Side-chain replacements in a minibinder against a Mesorhizobium UDP binding domain

A phenylalanine at the very end of the target chain lay beside a surface of nonpolar strand and helix residues, bordered by charged side chains. This site belonged to a UDP binding domain-containing protein from an unclassified Mesorhizobium, and its designed partner was a helical minibinder of 77 residues. All structures and changes in binding were computed, and none was measured.

Target sequence: MPVVGSRILVMGAAFKENCPDLRNSKVADIVTRLKEYNAGIDIWDPWVDAQECARAFGITSMKDIPDEPYDGVIVAVGHRQFRALGVDGLQALCKTPGVIYDIKGLFRRHVTDGRF

Starting binder sequence: SEKEEIIKEFKRFMERAKNKGVSIELGVLVFIAALHLKGPPHAKKTLKAIFKEYFGIDFDFDFEDEEERRRRRRRRQ

Backbone model:
Amino acid sequence: MPVVGSRILVMGAAFKENCPDLRNSKVADIVTRLKEYNAGIDIWDPWVDAQECARAFGITSMKDIPDEPYDGVIVAVGHRQFRALGVDGLQALCKTPGVIYDIKGLFRRHVTDGRF
Amino acid sequence: SEKEEIIKEFKRFMERAKNKGVSIELGVLVFIAALHLKGPPHAKKTLKAIFKEYFGIDFDFDFEDEEERRRRRRRRQ
Repeated sequence: MPVVGSRILVMGAAFKENCPDLRNSKVADIVTRLKEYNAGIDIWDPWVDAQECARAFGITSMKDIPDEPYDGVIVAVGHRQFRALGVDGLQALCKTPGVIYDIKGLFRRHVTDGRF
Repeated sequence: SEKEEIIKEFKRFMERAKNKGVSIELGVLVFIAALHLKGPPHAKKTLKAIFKEYFGIDFDFDFEDEEERRRRRRRRQ
């Protein structure tokens, strides 16, 4: 069931928060899976090397906050730059309509559409 | 149980997504990605349960999760 034309932002590619290490990152598996559904995927990670990310994941990561919103936003890693973004900054990354999932629980439950 | 809690969260999330006008397909995709990144060993079983309950489909994921990779590597030693 394709999600053609949808754009998803993955916030974080590193193995763990506040670290540039891409080794053993679960984000690679998810990027592969999302591509199988024909979703457009961008990765924002202020720590990882963009070219290393391109080699490992097939997508050149962005070092800086993207300047356009997405249909879906996934907070995958708990980098401090994402905490510093604040509620308004996070919500500005998401289109209306759009969804935000906070896997790491960086934000209070009401700020996003889902978290574990 | 943890499975029951994840299914409850899936239903809550899908309701929110629907109320915001987000497509069912996008909502499901985002949740699947989020569940895989969470990384519990039973994520595959939980996804099967969600697909069965929500779509009426006996779904079989054709991929390994992180726990299965670790167990396979250990058995080969």

The binder's second helix supplied most of the starting interface, laying L26, L29, V30, F31, A33, A34 and L37 against the target. Each candidate was made from the best design so far, called the baseline, and compared with it.

The A33M variant was predicted to be a stronger binder than the starting design. The alanine, on the second helix, had touched only target I30, whereas methionine also reached target I8, L34 and I74. The longer, flexible side chain probably filled vacant nonpolar space, outweighing the loss of binder L29's contact with target Y37 and binder V30's with target Y101. A33M was carried forward.

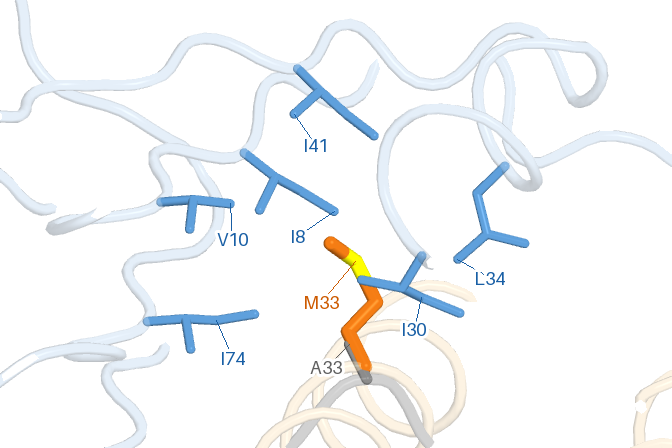
A33M near target I8, I30, L34 and I74, with the old side chain gray, the new one orange and target residues blue. Each close-up shows one of several predicted models, with close polar atoms joined by dashes; only those that persist from model to model count as bonds in the text.

Predicted binding after F13Y/L26F/V30Y/E66K was greatly reduced, and the candidate was discarded. No reliable bound arrangement emerged. Binder F13 had rested against target V99, Y101 and D113, L26 against target D71, and V30 against target I74 and V99, while E66 had no steady partner. Tyrosine may have been too large for the valine's place, but the four effects could not be separated.

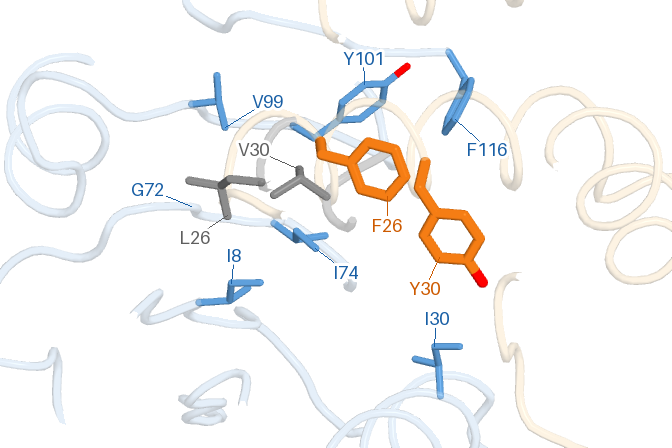
V30Y and L26F laid onto the earlier pose, near target I8, I74, V99 and Y101.

Evaluated alone, L26F was predicted to bind more strongly than the baseline. Phenylalanine kept the leucine's contact with target D71 and added target M1, S6, I8, G72 and V99, suggesting that the broad ring covered this patch more completely. L26F was retained, and by itself could not explain the preceding loss.

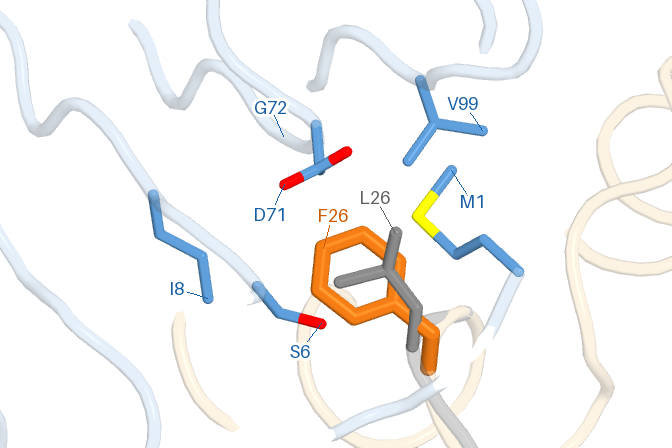
L26F among target M1, S6, I8, D71, G72 and V99.

The S23N variant was about equal to the A33M/L26F baseline in computed binding. Serine, in the loop before the second helix, had grazed target M1, and asparagine settled against both M1 and P2. This extra contact at the tip of the target chain brought no evident benefit, so serine stayed.

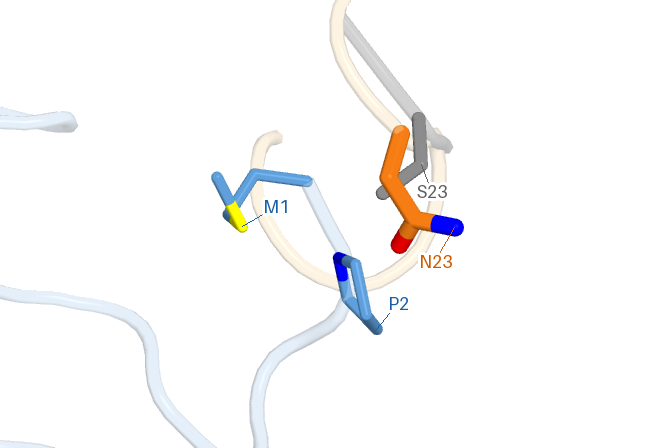
S23N beside target M1 and P2.

Modelled binding after E9A was essentially unchanged. Alanine on the first helix kept the contact with target F116 but gave up the glutamate's salt bridge to target R109. Such pairs often contribute little where water competes for the charges, which may have applied here. The replacement was not adopted.

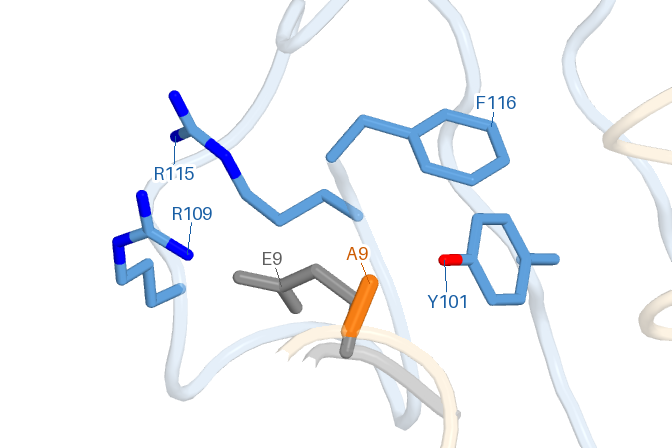
E9A near target R109 and F116.

The S23R candidate was expected to bind more weakly than the baseline, and was dropped. Arginine only brushed target P2, much as serine had brushed M1. Binder E9 gained hydrogen bonds to target Y101 and the R115 backbone, but binder E25 lost target V3 and binder F26 lost target V99. The long, charged side chain may have disturbed packing at the start of the second helix.

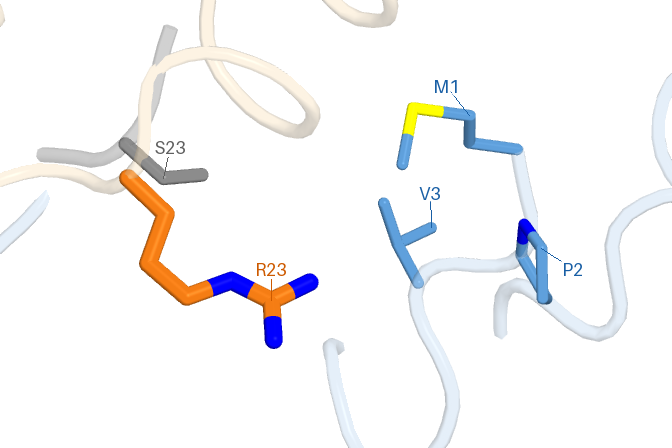
S23R beside target M1, P2 and V3.

The F13M/R16K/F26I/M33W variant was a far weaker binder in the prediction, and was rejected. It could not be placed on the target with confidence. The replacements removed two well-packed aromatic rings and an arginine that had bonded to target D113 and the T112 backbone. They also put a rigid tryptophan where methionine had fitted among target I8, I30, L34 and I74. Lost packing and crowding were both plausible causes.

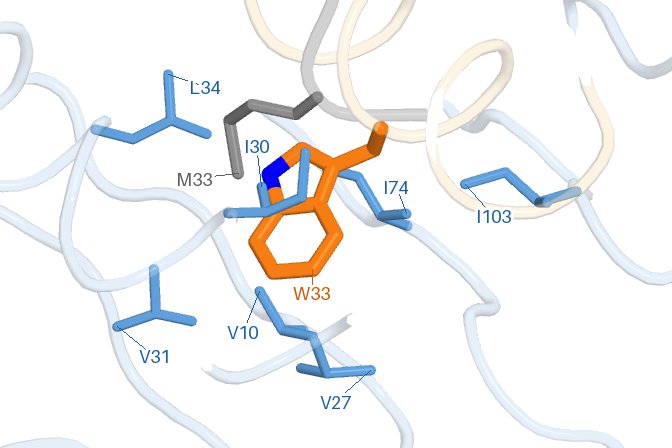
M33W among target V27, I30, L34 and I74.

Computed binding after E9D stayed about the same, and the baseline was kept. Aspartate preserved the negative charge and the contact with target F116, but the shorter side chain no longer paired with target R109. As with alanine, that salt bridge appeared dispensable.

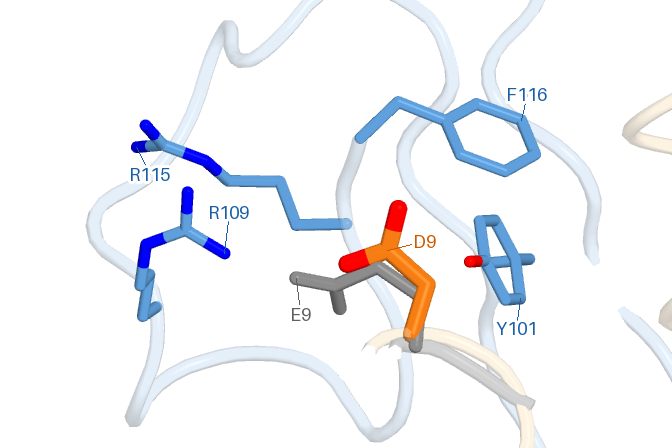
E9D near target R109 and F116.

On evaluation, F31N was predicted to bind far more weakly than the baseline. The phenylalanine had lain against target Y101 and the terminal F116, and with asparagine no dependable complex was found. A small polar amide presumably could not stand in for the ring in this aromatic cluster. Because the replacement was made alone, it pointed directly to the importance of binder F31, which was kept.

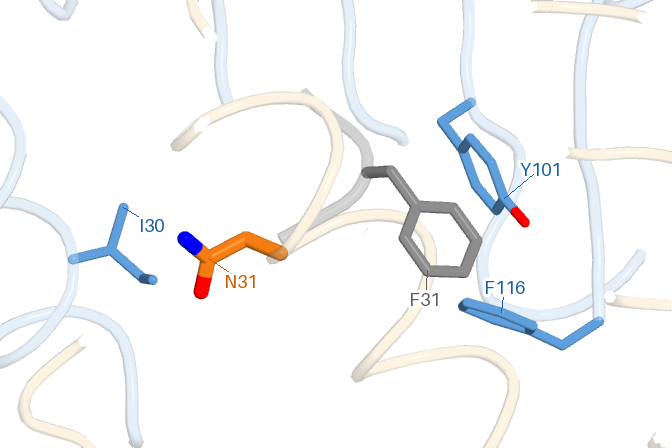
F31N laid onto the earlier pose, near target Y101 and F116.

The V30I/F61Y/E64D/D65T variant was a stronger predicted binder and became the baseline. Isoleucine, one carbon larger than valine, kept target I74 and V99 and added target I8 and Y101. The three loop positions had previously lacked steady contacts. Now binder Y61 lay against target R33 and hydrogen-bonded to it, D64 formed a backbone hydrogen bond with the same arginine, and T65 grazed target D29. Binder M33 also exchanged target I8 and I74 for R33. Fuller nonpolar packing and the engaged loop could each have helped, but neither was tested alone.

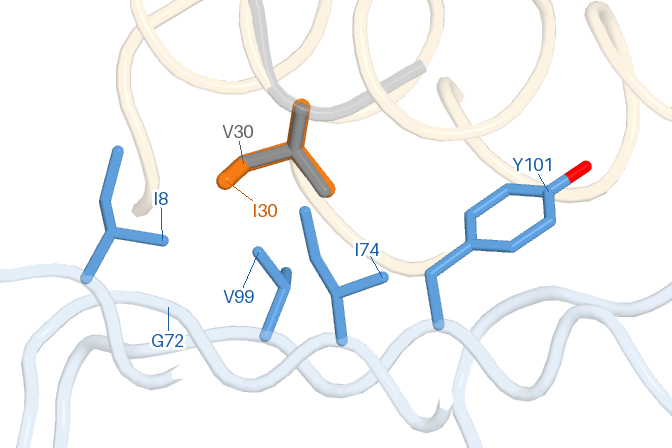
V30I among target I8, I74, V99 and Y101.

Predicted binding after E9K/G21A/E25D/Y61L fell sharply, and the replacements were discarded. The binder's position became uncertain, leaving only the old contacts as a guide. Lysine reversed a charge facing target R109, and leucine removed the tyrosine that had bonded to target R33. Aspartate shortened a side chain resting on target V3, and alanine may have strained the loop near target P97. No single cause could be assigned.

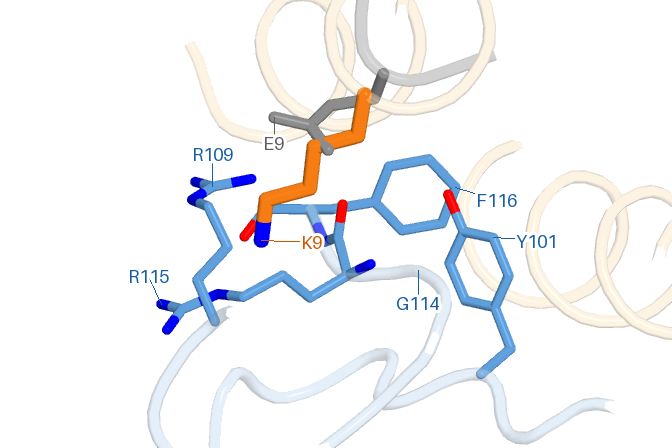
E9K laid onto the earlier pose, near target R109 and R115.

The F63M candidate was computed to bind more weakly than the baseline and was set aside. The loop phenylalanine had only skimmed target R33, and methionine made similarly light contact with target I30 and R33. Binder M33 meanwhile left target R33 and returned to target I8 and I74. These small shifts did not clearly explain the decline.

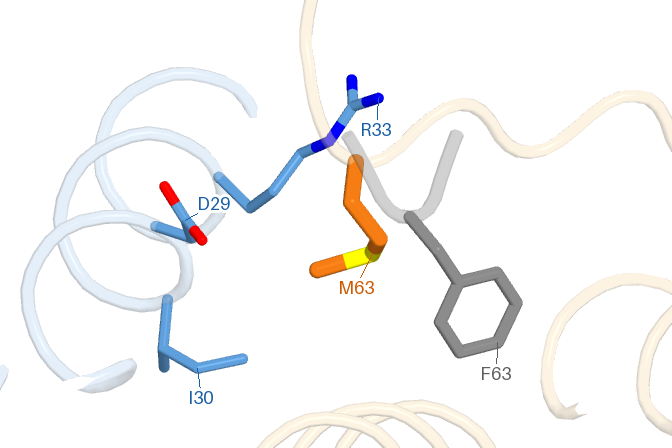
F63M near target D29, I30 and R33.

The R71E variant was predicted to be a far weaker binder, and arginine was retained. Neither side chain at this fourth-helix position made steady contact with the target. Elsewhere, binder D60 gained a backbone hydrogen bond with target Y37, and binder E66 came close to the likewise negative target D29. The charge reversal may have repositioned this acidic stretch, although the contacts did not account for so large a loss.

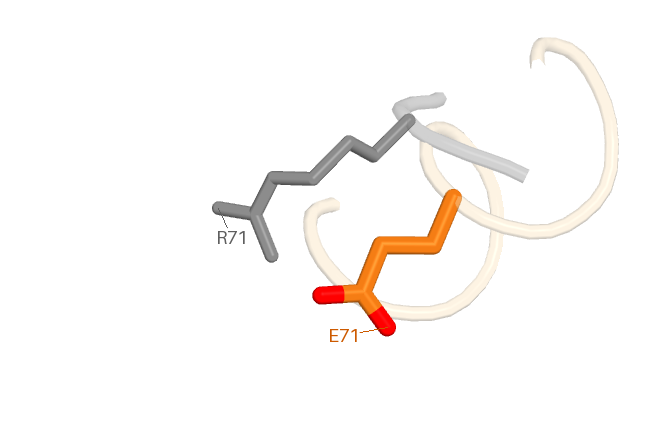
R71E, with no target residue close enough to be drawn.

Modelled binding after F63W was reduced, so the baseline stood. Tryptophan pressed against target I30 and R33, where phenylalanine had only skimmed R33, and binder H36 gained target K26. As with F63M, however, binder M33 traded target R33 for I8 and I74. The shared shift suggested that phenylalanine supported a local arrangement that neither alternative preserved, even when direct contact increased.

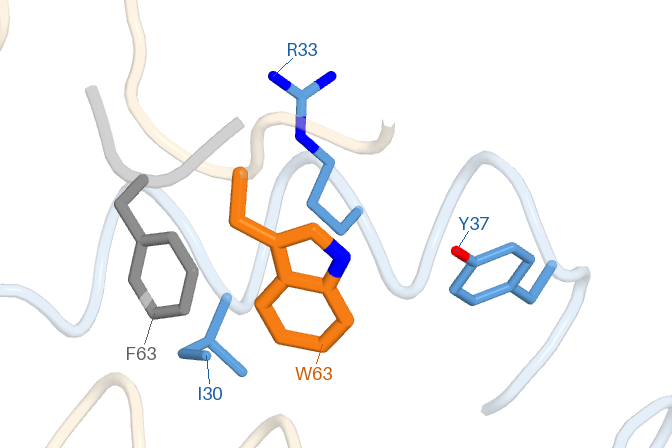
F63W near target I30, R33 and Y37, with the old binder laid onto the new pose.

The I7L candidate was expected to bind about as strongly as the baseline. Neither isomer at this first-helix position steadily touched the target, consistent with a conservative exchange away from the interface. It was not carried forward.

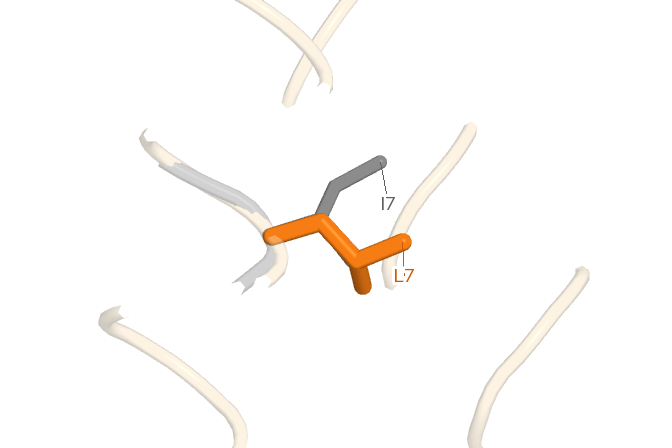
I7L, with no target residue near enough to appear.

The E9L/A17L/K20I/A34V variant was a much weaker binder by prediction, and was rejected. No convincing complex was obtained. Binder K20 had formed a salt bridge with target D113 and a hydrogen bond to the G98 backbone, neither of which an isoleucine side chain could supply. Binder A34 had sat against target Y101, I103 and F116, and A17 close to target V99, so larger residues may have crowded both places. Losing E9's bridge to target R109 seemed a less likely cause, given E9A and E9D.

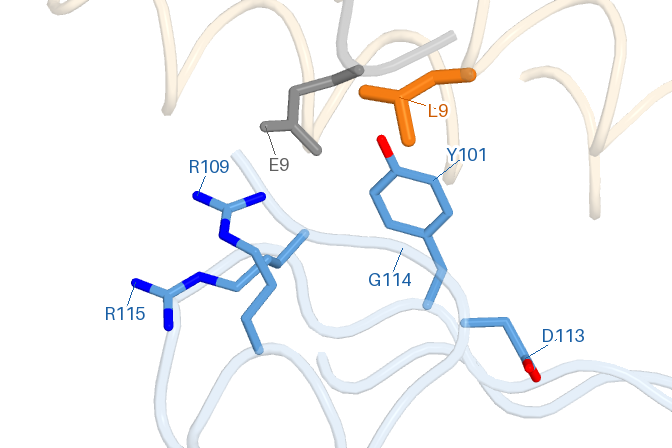
E9L laid onto the earlier pose, near target Y101, R109 and R115.

Computed binding after F26E/L37R/E66V/R69L dropped steeply, and the candidate was discarded without a trustworthy bound structure. Charges had replaced both the F26 ring and L37, which had nestled against target K26, V27, I30 and I103. Burying them would probably have been costly. The fourth helix could also have contributed, since in the baseline binder E66 contacted target D29 and T32, and binder R69 formed a salt bridge with target E36.

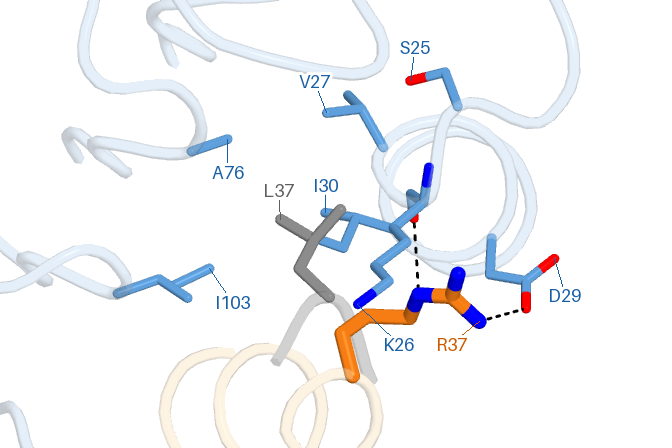
L37R among target K26, V27, I30 and I103.

Evaluated again on the newer baseline, E9A was predicted to bind about as strongly as its parent. Alanine touched target F116 in place of the glutamate's contacts with target R109 and R115. The salt bridge once more seemed to matter little, and the baseline was left as it was.

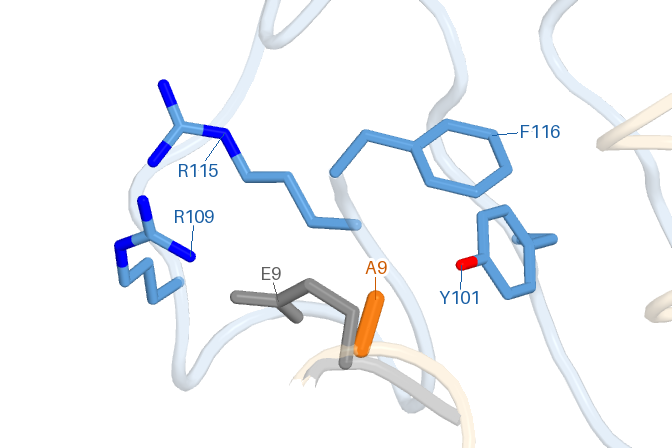
E9A near target R109, R115 and F116.

The T46E variant was a weaker predicted binder and was not kept. Neither residue at this third-helix position had a steady target partner, but binder I30 lost its contact with target I74. An indirect effect on helix packing was possible, though the contacts did not establish one.

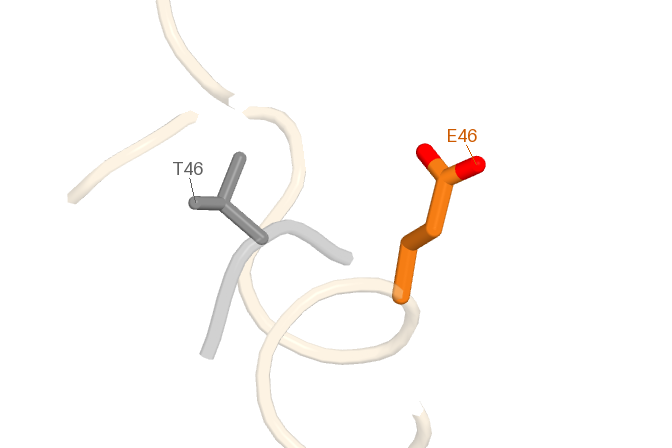
T46E, with the old binder laid onto the new pose and no target residue close enough to be drawn.

The best design overall carried L26F/V30I/A33M/F61Y/E64D/D65T. It was predicted to bind far better than the starting design, through a confidently modelled interface.

Final binder sequence: SEKEEIIKEFKRFMERAKNKGVSIEFGVLIFIMALHLKGPPHAKKTLKAIFKEYFGIDFDYDFDTEEERRRRRRRRQ

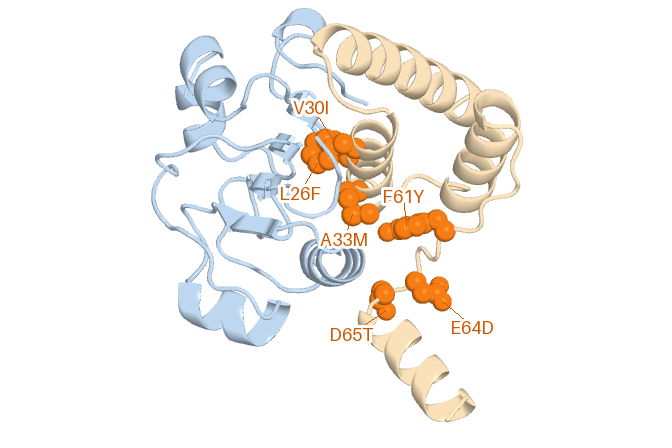
The final complex, with the target pale blue, the binder pale orange and side chains that differ from the start shown as orange spheres.

The predictions favored a nonpolar second helix with side chains sized to the target surface. This meant an aromatic ring at binder position 26 near target I8 and V99, a flexible methionine at 33 near target I30 and L34, and phenylalanine at 31 against target Y101 and F116. The best design also had branched aliphatic residues at 30 and 37 and a small one at 34, although these were varied only in combination. The same reservation applied to the rim, where binder F13, R16 and K20 surrounded target D113, and binder Y61 and its loop engaged target R33.

Binder position 9 tolerated alanine or aspartate, so its salt bridge appeared optional. The predictions disfavored a small polar residue at 31, arginine at 23, methionine or tryptophan at 63, and combinations that brought charge or much greater bulk into the nonpolar face. They also disfavored glutamate at 46 and 71, indicating that a position without steady target contact was not necessarily free to change.